# Antibody variants against an ABM domain-containing protein

The target was an ABM domain-containing protein from Alphaproteobacteria: MSRKPVVRMAELEIDPDTLETYRALLTEEIEASLALEDGVLSLSAVSIRDNPNRIRILEVYADQEAYEAHLRTPHFLKYKNQTAHMVTSLTLIEVDPIAMRAKP

The starting antibody Fv, with its heavy chain (HC) and light chain (LC) each numbered sequentially: VH: EVQLVQSGAEVKKPGSSVKVSCKASGGDFRIYEISWVRQAPGQGLEWMGGITPILGTTNYAQKFQGRVTITADESTSTAYMELSSLRSEDTAVYYCARGIIDSPGFESWGQGTLVTVSS VL: NFMLTQPHSVSESPGKTVTISCTRSSGSIGSSNVYWYQQRPGSAPTTVIYRNSNRPSGVPDRFSGSIDSSSNSASLTISGLKTEDEADYYCQSADYGQPEIVFGGGTKLTVL

Structure prediction before any mutation:
Amino acid sequence: MSRKPVVRMAELEIDPDTLETYRALLTEEIEASLALEDGVLSLSAVSIRDNPNRIRILEVYADQEAYEAHLRTPHFLKYKNQTAHMVTSLTLIEVDPIAMRAKP
Amino acid sequence: EVQLVQSGAEVKKPGSSVKVSCKASGGDFRIYEISWVRQAPGQGLEWMGGITPILGTTNYAQKFQGRVTITADESTSTAYMELSSLRSEDTAVYYCARGIIDSPGFESWGQGTLVTVSS
Amino acid sequence: NFMLTQPHSVSESPGKTVTISCTRSSGSIGSSNVYWYQQRPGSAPTTVIYRNSNRPSGVPDRFSGSIDSSSNSASLTISGLKTEDEADYYCQSADYGQPEIVFGGGTKLTVL
Repeated sequence: MSRKPVVRMAELEIDPDTLETYRALLTEEIEASLALEDGVLSLSAVSIRDNPNRIRILEVYADQEAYEAHLRTPHFLKYKNQTAHMVTSLTLIEVDPIAMRAKP
Repeated sequence: EVQLVQSGAEVKKPGSSVKVSCKASGGDFRIYEISWVRQAPGQGLEWMGGITPILGTTNYAQKFQGRVTITADESTSTAYMELSSLRSEDTAVYYCARGIIDSPGFESWGQGTLVTVSS
Repeated sequence: NFMLTQPHSVSESPGKTVTISCTRSSGSIGSSNVYWYQQRPGSAPTTVIYRNSNRPSGVPDRFSGSIDSSSNSASLTISGLKTEDEADYYCQSADYGQPEIVFGGGTKLTVL
């Protein structure tokens, strides 16, 4: 049975008063996820130029099981718990990949 | 597939309490957000509260604060809702509904539990 | 806190298209995801739209969801109406990080 990737876009708005703390927590979560979870294939976070509190994250997991395992990790739960009051808007968007490539 | 199976209908006297169970099968119960939603006869859906086991958080709608208690038992994958000081106005169908901690919405619903409070 | 307002009832003939609105009273409809639930008489609700516009497995593609920021509303559109679509429909949303889950008042769809 072949694995079917879970691909998702997150669109966030962050309270400006907590932005620097949020960015640190997000960076820590992303670094831990890639280092510790074989099933997290990519987490790419950017902010909108000139609107640094507007964040976009493209998330790629190997399959549904990998995504659910990610939700149980201490690093994800720390991020979720500590940033909950910093996030003023979150929309999760289901996406269909057209092409996703990266150099080794 | 995640399925939610609730305990059976109950008939209660005013002033008593009721405890309804919601057993989840499939998936990982810890990452669920289990909410309780009631519906009085001929009325709409009304959120009562919810629990997220892996986060250790429980939240209640202001209307039910002090009368509702929501708990979970991870070992049996079961959530519970207890409503105290029952009145005839509490006659309703009580549903559990499941989301996941990453998204605040419901992807699965229990079959409902009719609670009748007869005077 | 915010409210979600839906029309009390809508009706339309088989084969036609109906749109059910869900208007948010304060704050932006786009600040969180919107869900839609179908409840047939005597039955539990079932999810027909999640995260604004997505259909769960088993929900026909004639069901669609959308967001309109200019009217601060979400919409459920059902095309090719069938008599089995006769049900109550509820929208639901919640602000991220806030505990309250908000339902619309519900819309009774009659298929004549």

All structures and binding outcomes described here were computed, and none was tested by experiment.

## Variant 1: HC position 102

Following mutation of D to N at position 102 in CDR-H3, the binder was predicted to bind far less tightly. The aspartate had formed a salt bridge with target R8, hydrogen-bonded to Y67 and packed against Y67 and L71. The variant could not be placed reliably on the target. Since asparagine is similar in size but neutral, the lost charge was the likely cause. The starting sequence remained the working design.

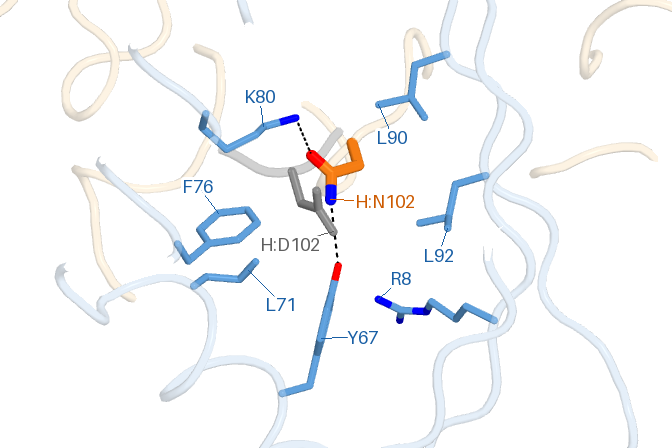
D to N at HC position 102, with the old side chain gray, the new one orange and target residues, including R8, Y67 and L71, blue. The close-ups each come from a single predicted structure, whose polar contacts are dashed; a bond that most other predictions lack is treated as absent in the text.

## Variant 2: HC position 28

With D to W at position 28 in CDR-H1, the modelled binder held the target far less firmly. The aspartate had rested against R72 on a target helix and formed a salt bridge with it. No dependable binding geometry emerged for tryptophan, so the lost charge, the added bulk or both could have been responsible. HC D28 was kept.

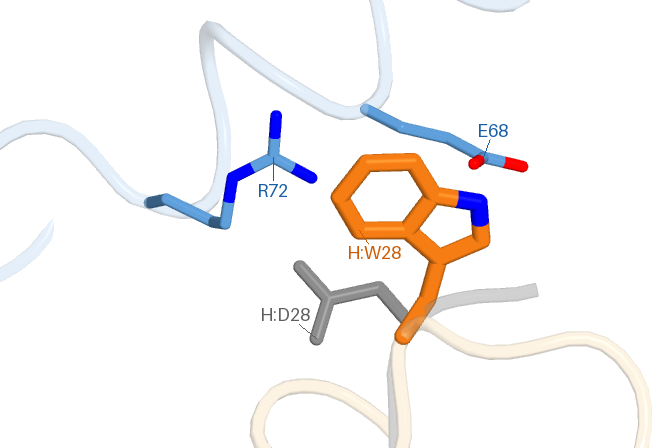
D to W at HC position 28 near target E68 and R72, with the variant overlaid on the earlier design's pose.

## Variant 3: HC position 31

For predicted binding, I to T at position 31 in CDR-H1 was detrimental. Isoleucine had packed against target E68, L71 and R72. The variant's placement was uncertain, but a smaller, more polar side chain probably covered this helical patch less well. The mutation was dropped.

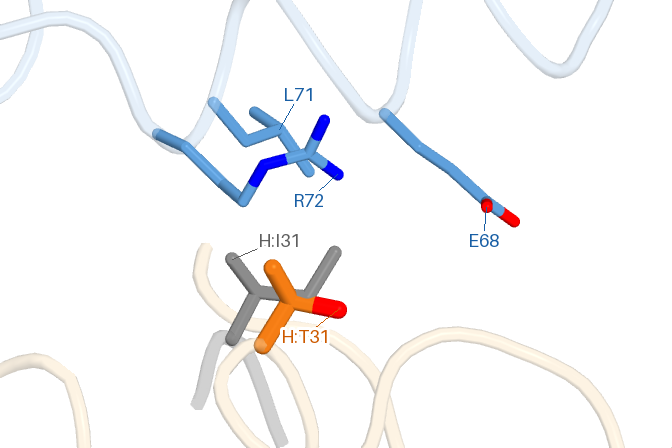
I to T at HC position 31, beside target E68, L71 and R72.

## Variant 4: HC position 100

For the variant with I to Y at position 100 in CDR-H3, the computed interface bound better. Isoleucine had packed only against target L71. Tyrosine retained that contact, extended the packing to Y67 and E68, and hydrogen-bonded to Q64 and E68. HC D102 also ceased to lie near the like charge of target E59. A broad ring with a polar tip apparently suited this partly hydrophobic, partly polar helix. This variant became the working design.

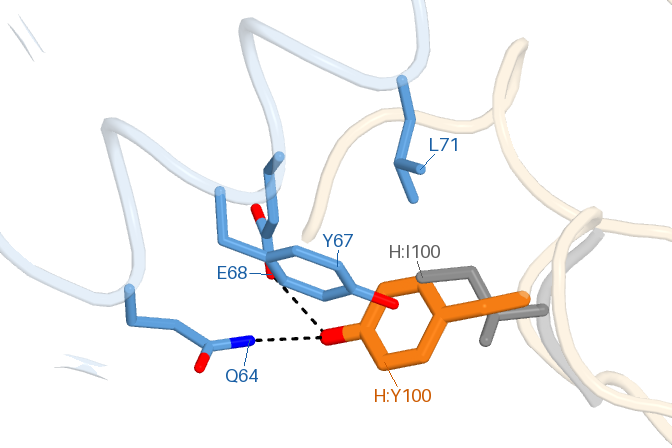
I to Y at HC position 100, with target Q64, Y67, E68 and L71.

## Variant 5: HC position 100

Mutating Y to H at position 100 made predicted binding worse. Histidine only grazed target Q64, E68 and L71, without the hydrogen bonds or packing of tyrosine. HC D102 lost its packing against target Y67, although the LC G30 backbone gained a hydrogen bond to target T91. The smaller ring probably lacked the necessary reach, and HC Y100 stayed.

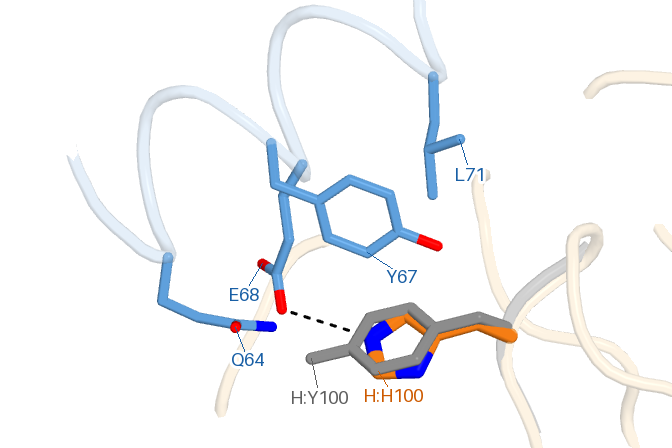
Y to H at HC position 100, with target Q64, Y67, E68 and L71.

## Variant 6: HC position 54

Following I to V at position 54 in CDR-H2, the binder was expected to bind about as tightly as the working design. Isoleucine had touched target R72 and L77, whereas valine, one carbon smaller, packed against L77 alone. The contact with R72 from this position therefore seemed dispensable. The working design kept isoleucine.

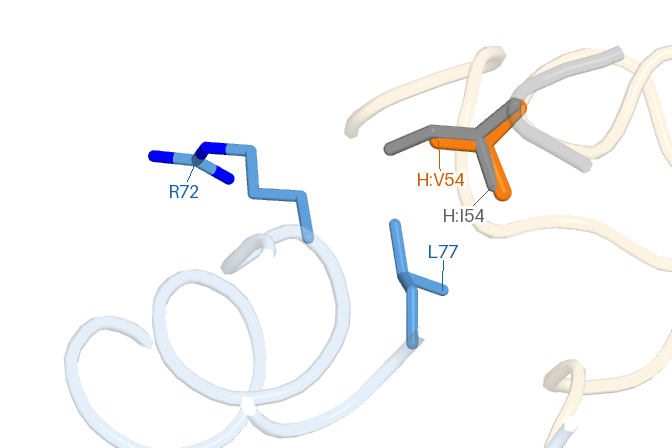
I to V at HC position 54, near target R72 and L77.

## Variant 7: HC position 30

With R to T at position 30 in CDR-H1, the modelled binder held the target about as firmly. Arginine had placed a positive charge near target R72. Threonine removed that charge and merely brushed R72, while HC D28 gained packing against target R72 and LC N33 against target L92. Any repulsion had apparently cost little, and the mutation was not adopted.

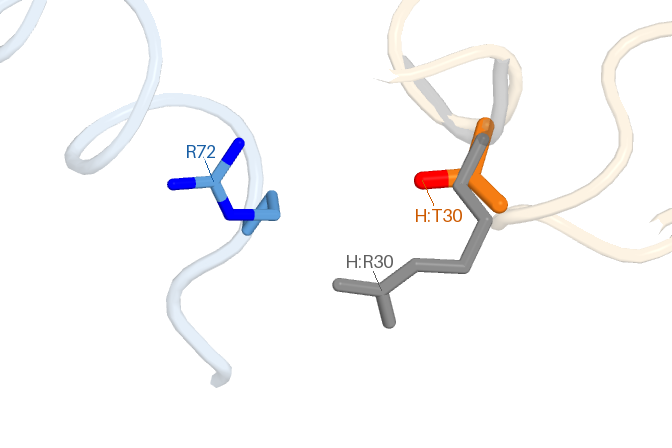
R to T at HC position 30, beside target R72.

## Variant 8: HC position 101

For computed binding, I to P at position 101 in CDR-H3 was detrimental. Isoleucine had packed against target L71 and F76, with its backbone hydrogen-bonded to K80. Proline lay against target Y67 instead. HC Y32 gained contacts with target E68, and HC D102 a salt bridge with target K80, but HC Y100 lost its hydrogen bonds and its packing against target Y67. Proline's constrained backbone may have rearranged the loop's fit. Isoleucine was retained.

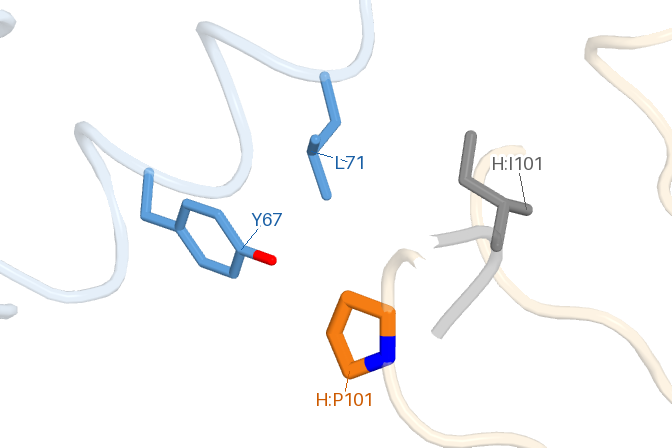
I to P at HC position 101 near target Y67 and L71, with the old binder overlaid on the new pose.

## Variant 9: LC position 30

For the variant with G to T at position 30 in CDR-L1, the interface was predicted to bind better. Glycine and threonine alike made only glancing contact with target S89 and T91. Elsewhere, HC I101 lost its backbone hydrogen bond to target K80, and LC Y50 its packing against target E94. These contacts did not explain the gain. LC T30 joined HC Y100 in the working design.

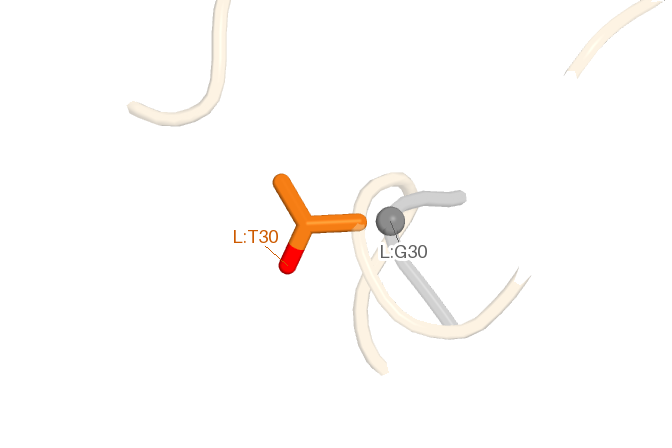
G to T at LC position 30, with no target residue near enough to be drawn.

## Variant 10: HC position 103

Mutating S to D at position 103 in CDR-H3 made the binder bind worse in the prediction. Serine had lightly touched L92 on a target strand, while aspartate found no stable contact. HC I101 regained its backbone bond to target K80, and LC Y96 gained packing against target A84. A larger, charged residue may have been hard to accommodate beside the leucine. Serine was kept.

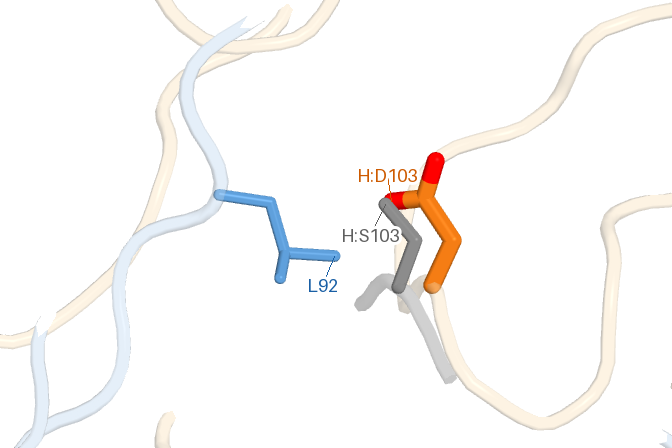
S to D at HC position 103, near target L92.

## Variant 11: HC position 101

Following I to D at position 101, the binder was predicted to bind far less tightly. Isoleucine had packed against target F76. Aspartate instead formed a salt bridge with target R8 and met Y67 through packing and a hydrogen bond. HC Y32 gained contacts with target E68, but HC Y100 lost its packing there and its hydrogen bonds to Q64 and E68. As with proline, the new contacts seemed poor compensation for the lost hydrophobic packing and the disturbed tyrosine. The mutation was discarded.

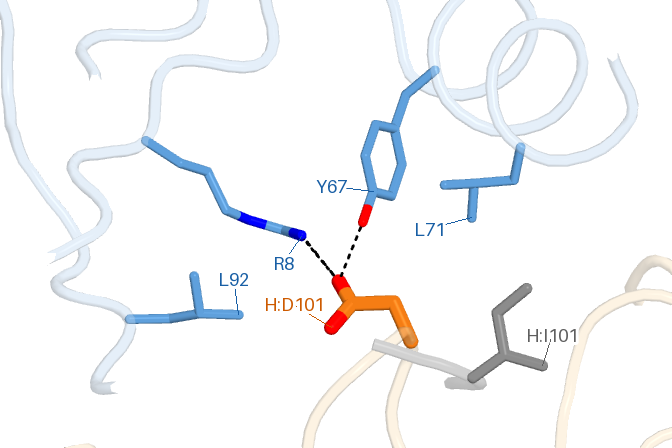
I to D at HC position 101 near target R8, Y67, L71 and L92, with the old binder overlaid on the new pose.

## Variant 12: HC position 30

With R to E at position 30, the modelled binder held the target less firmly. The reversal removed the like charge near target R72, yet glutamate made no lasting contact of its own. HC D28 gained packing against target R72, and the backbones of HC I101 and LC T30 gained hydrogen bonds to target K80 and T91, respectively. The contacts left the decline unexplained, and arginine stayed.

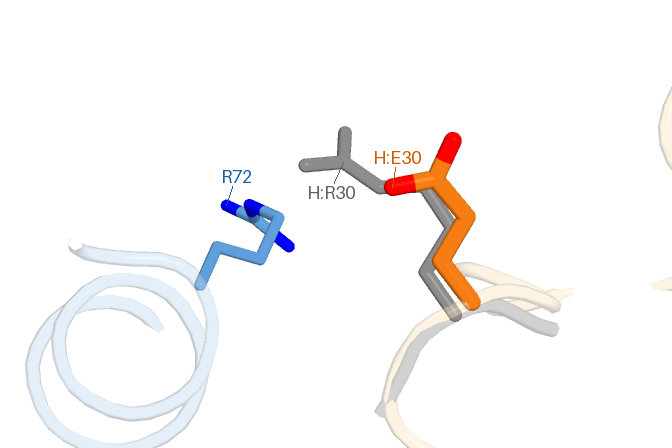
R to E at HC position 30, near target R72.

## Variant 13: LC position 32

For predicted binding, S to R at position 32 in CDR-L1 was detrimental. Serine had skimmed target L90 and T91, whereas arginine packed against L90. HC I101 gained a backbone bond to target K80, and LC Y96 packing against target A84. Placing a bulky, unpaired charge against a leucine may have outweighed these additions. The working design was unchanged.

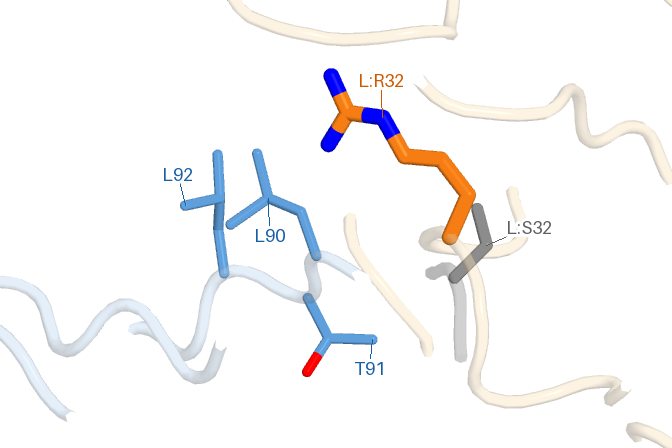
S to R at LC position 32, beside target L90, T91 and L92.

## Variant 14: HC position 102

For the variant with D to Y at position 102, the computed interface bound far worse. Aspartate had paired with target R8 and contacted Y67 and L71, while tyrosine yielded no trustworthy arrangement of the complex. Together with the asparagine result, this suggested that the negative charge mattered whatever the size of the replacement. HC D102 was retained.

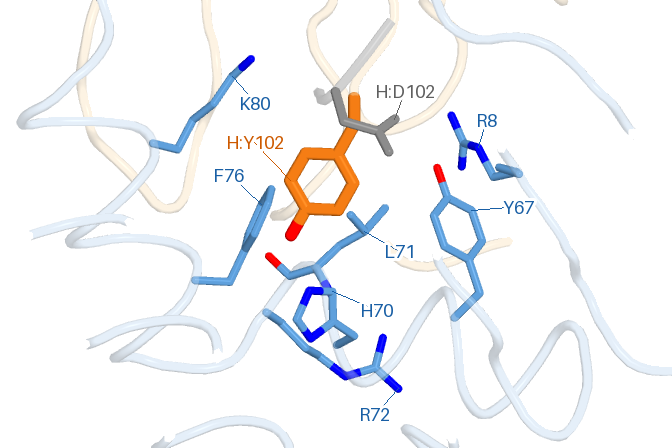
D to Y at HC position 102 among target residues including R8, Y67 and L71, with the variant overlaid on the earlier design's pose.

## Variant 15: LC position 31

Mutating S to V at position 31 in CDR-L1 made predicted binding worse. The serine backbone had hydrogen-bonded to target S89 and to the backbone of L90. Valine preserved only the bond to L90, perhaps because its branched side chain hindered a close fit along the strand. Serine remained in place.

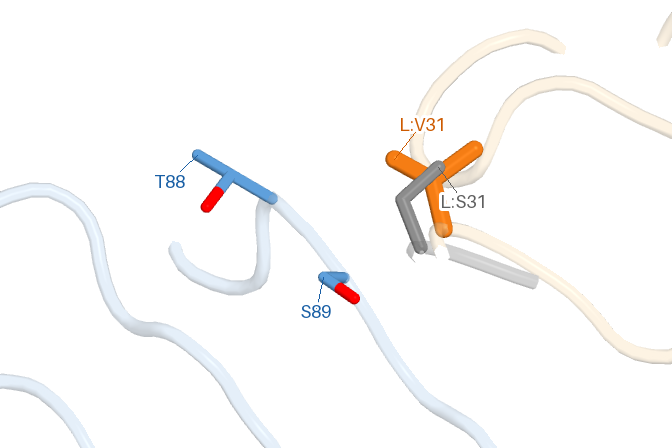
S to V at LC position 31, beside target T88 and S89.

## Variant 16: HC position 103

Following S to R at position 103, the binder was expected to bind far less tightly. Where serine had just grazed target L92, arginine packed against Y67 and L92 and hydrogen-bonded to Y67. HC D28, HC I101 and LC Y50 also gained contacts. However, arginine brought a positive charge near target R8, the partner of HC D102. Given the aspartate result, this site seemed to prefer a small, neutral residue, with repulsion probably adding to the penalty here. The mutation was dropped.

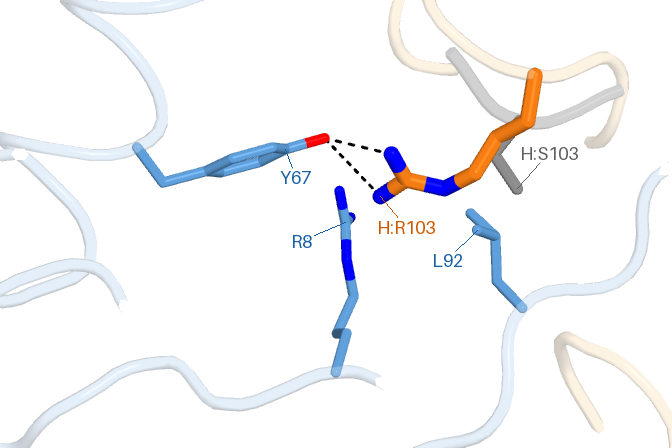
S to R at HC position 103, with target R8, Y67 and L92.

## Variant 17: LC position 99

With P to Q at position 99 in CDR-L3, the modelled binder held the target more firmly. Proline had made no persistent contact, and glutamine only brushed target A84. So faint a contact did not account for the gain, though removing proline may have relaxed the loop. The mutation was carried forward.

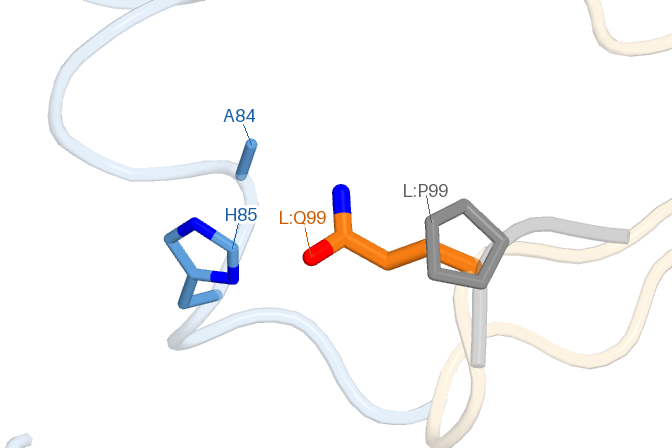
P to Q at LC position 99, near target A84 and H85.

## The final design and the target's preferences

The best design overall was variant 17: VH: EVQLVQSGAEVKKPGSSVKVSCKASGGDFRIYEISWVRQAPGQGLEWMGGITPILGTTNYAQKFQGRVTITADESTSTAYMELSSLRSEDTAVYYCARGYIDSPGFESWGQGTLVTVSS VL: NFMLTQPHSVSESPGKTVTISCTRSSGSITSSNVYWYQQRPGSAPTTVIYRNSNRPSGVPDRFSGSIDSSSNSASLTISGLKTEDEADYYCQSADYGQQEIVFGGGTKLTVL

It combined I to Y at HC position 100, G to T at LC position 30 and P to Q at LC position 99. Its interface was modelled with confidence, and it was predicted to bind far better than the starting Fv.

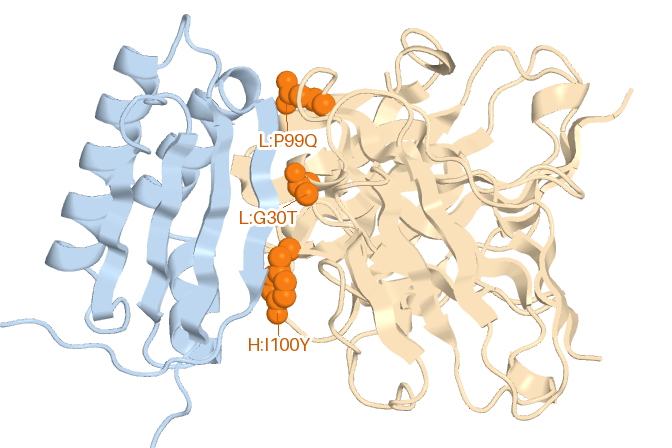
The final complex, with the target pale blue, the binder pale orange and side chains that differ from the start shown as orange spheres.

In CDR-H3, the predictions favored tyrosine at HC 100 for packing and hydrogen bonding along the target helix from Q64 to L71, hydrophobic isoleucine at HC 101 against target L71 and F76, and aspartate at HC 102 opposite target R8. Around target R72, they favored an acidic residue at HC 28 and a hydrophobic one at HC 31, while HC 54 accepted either isoleucine or valine.

Along the target strand from T88 to E94, the predictions preferred small serines at LC 31 and 32. LC N33, R51, N54 and Y96 also contacted this strand but were never varied. Threonine at LC 30 and glutamine at LC 99 were favored despite making little direct contact.

The changes to avoid, by these predictions, were removing the charge at HC 28 or 102, disturbing HC Y100 through its neighbor at 101, reversing the charge at HC 30, and putting larger, charged residues at HC 103 or LC 32, above all a positive charge beside target R8.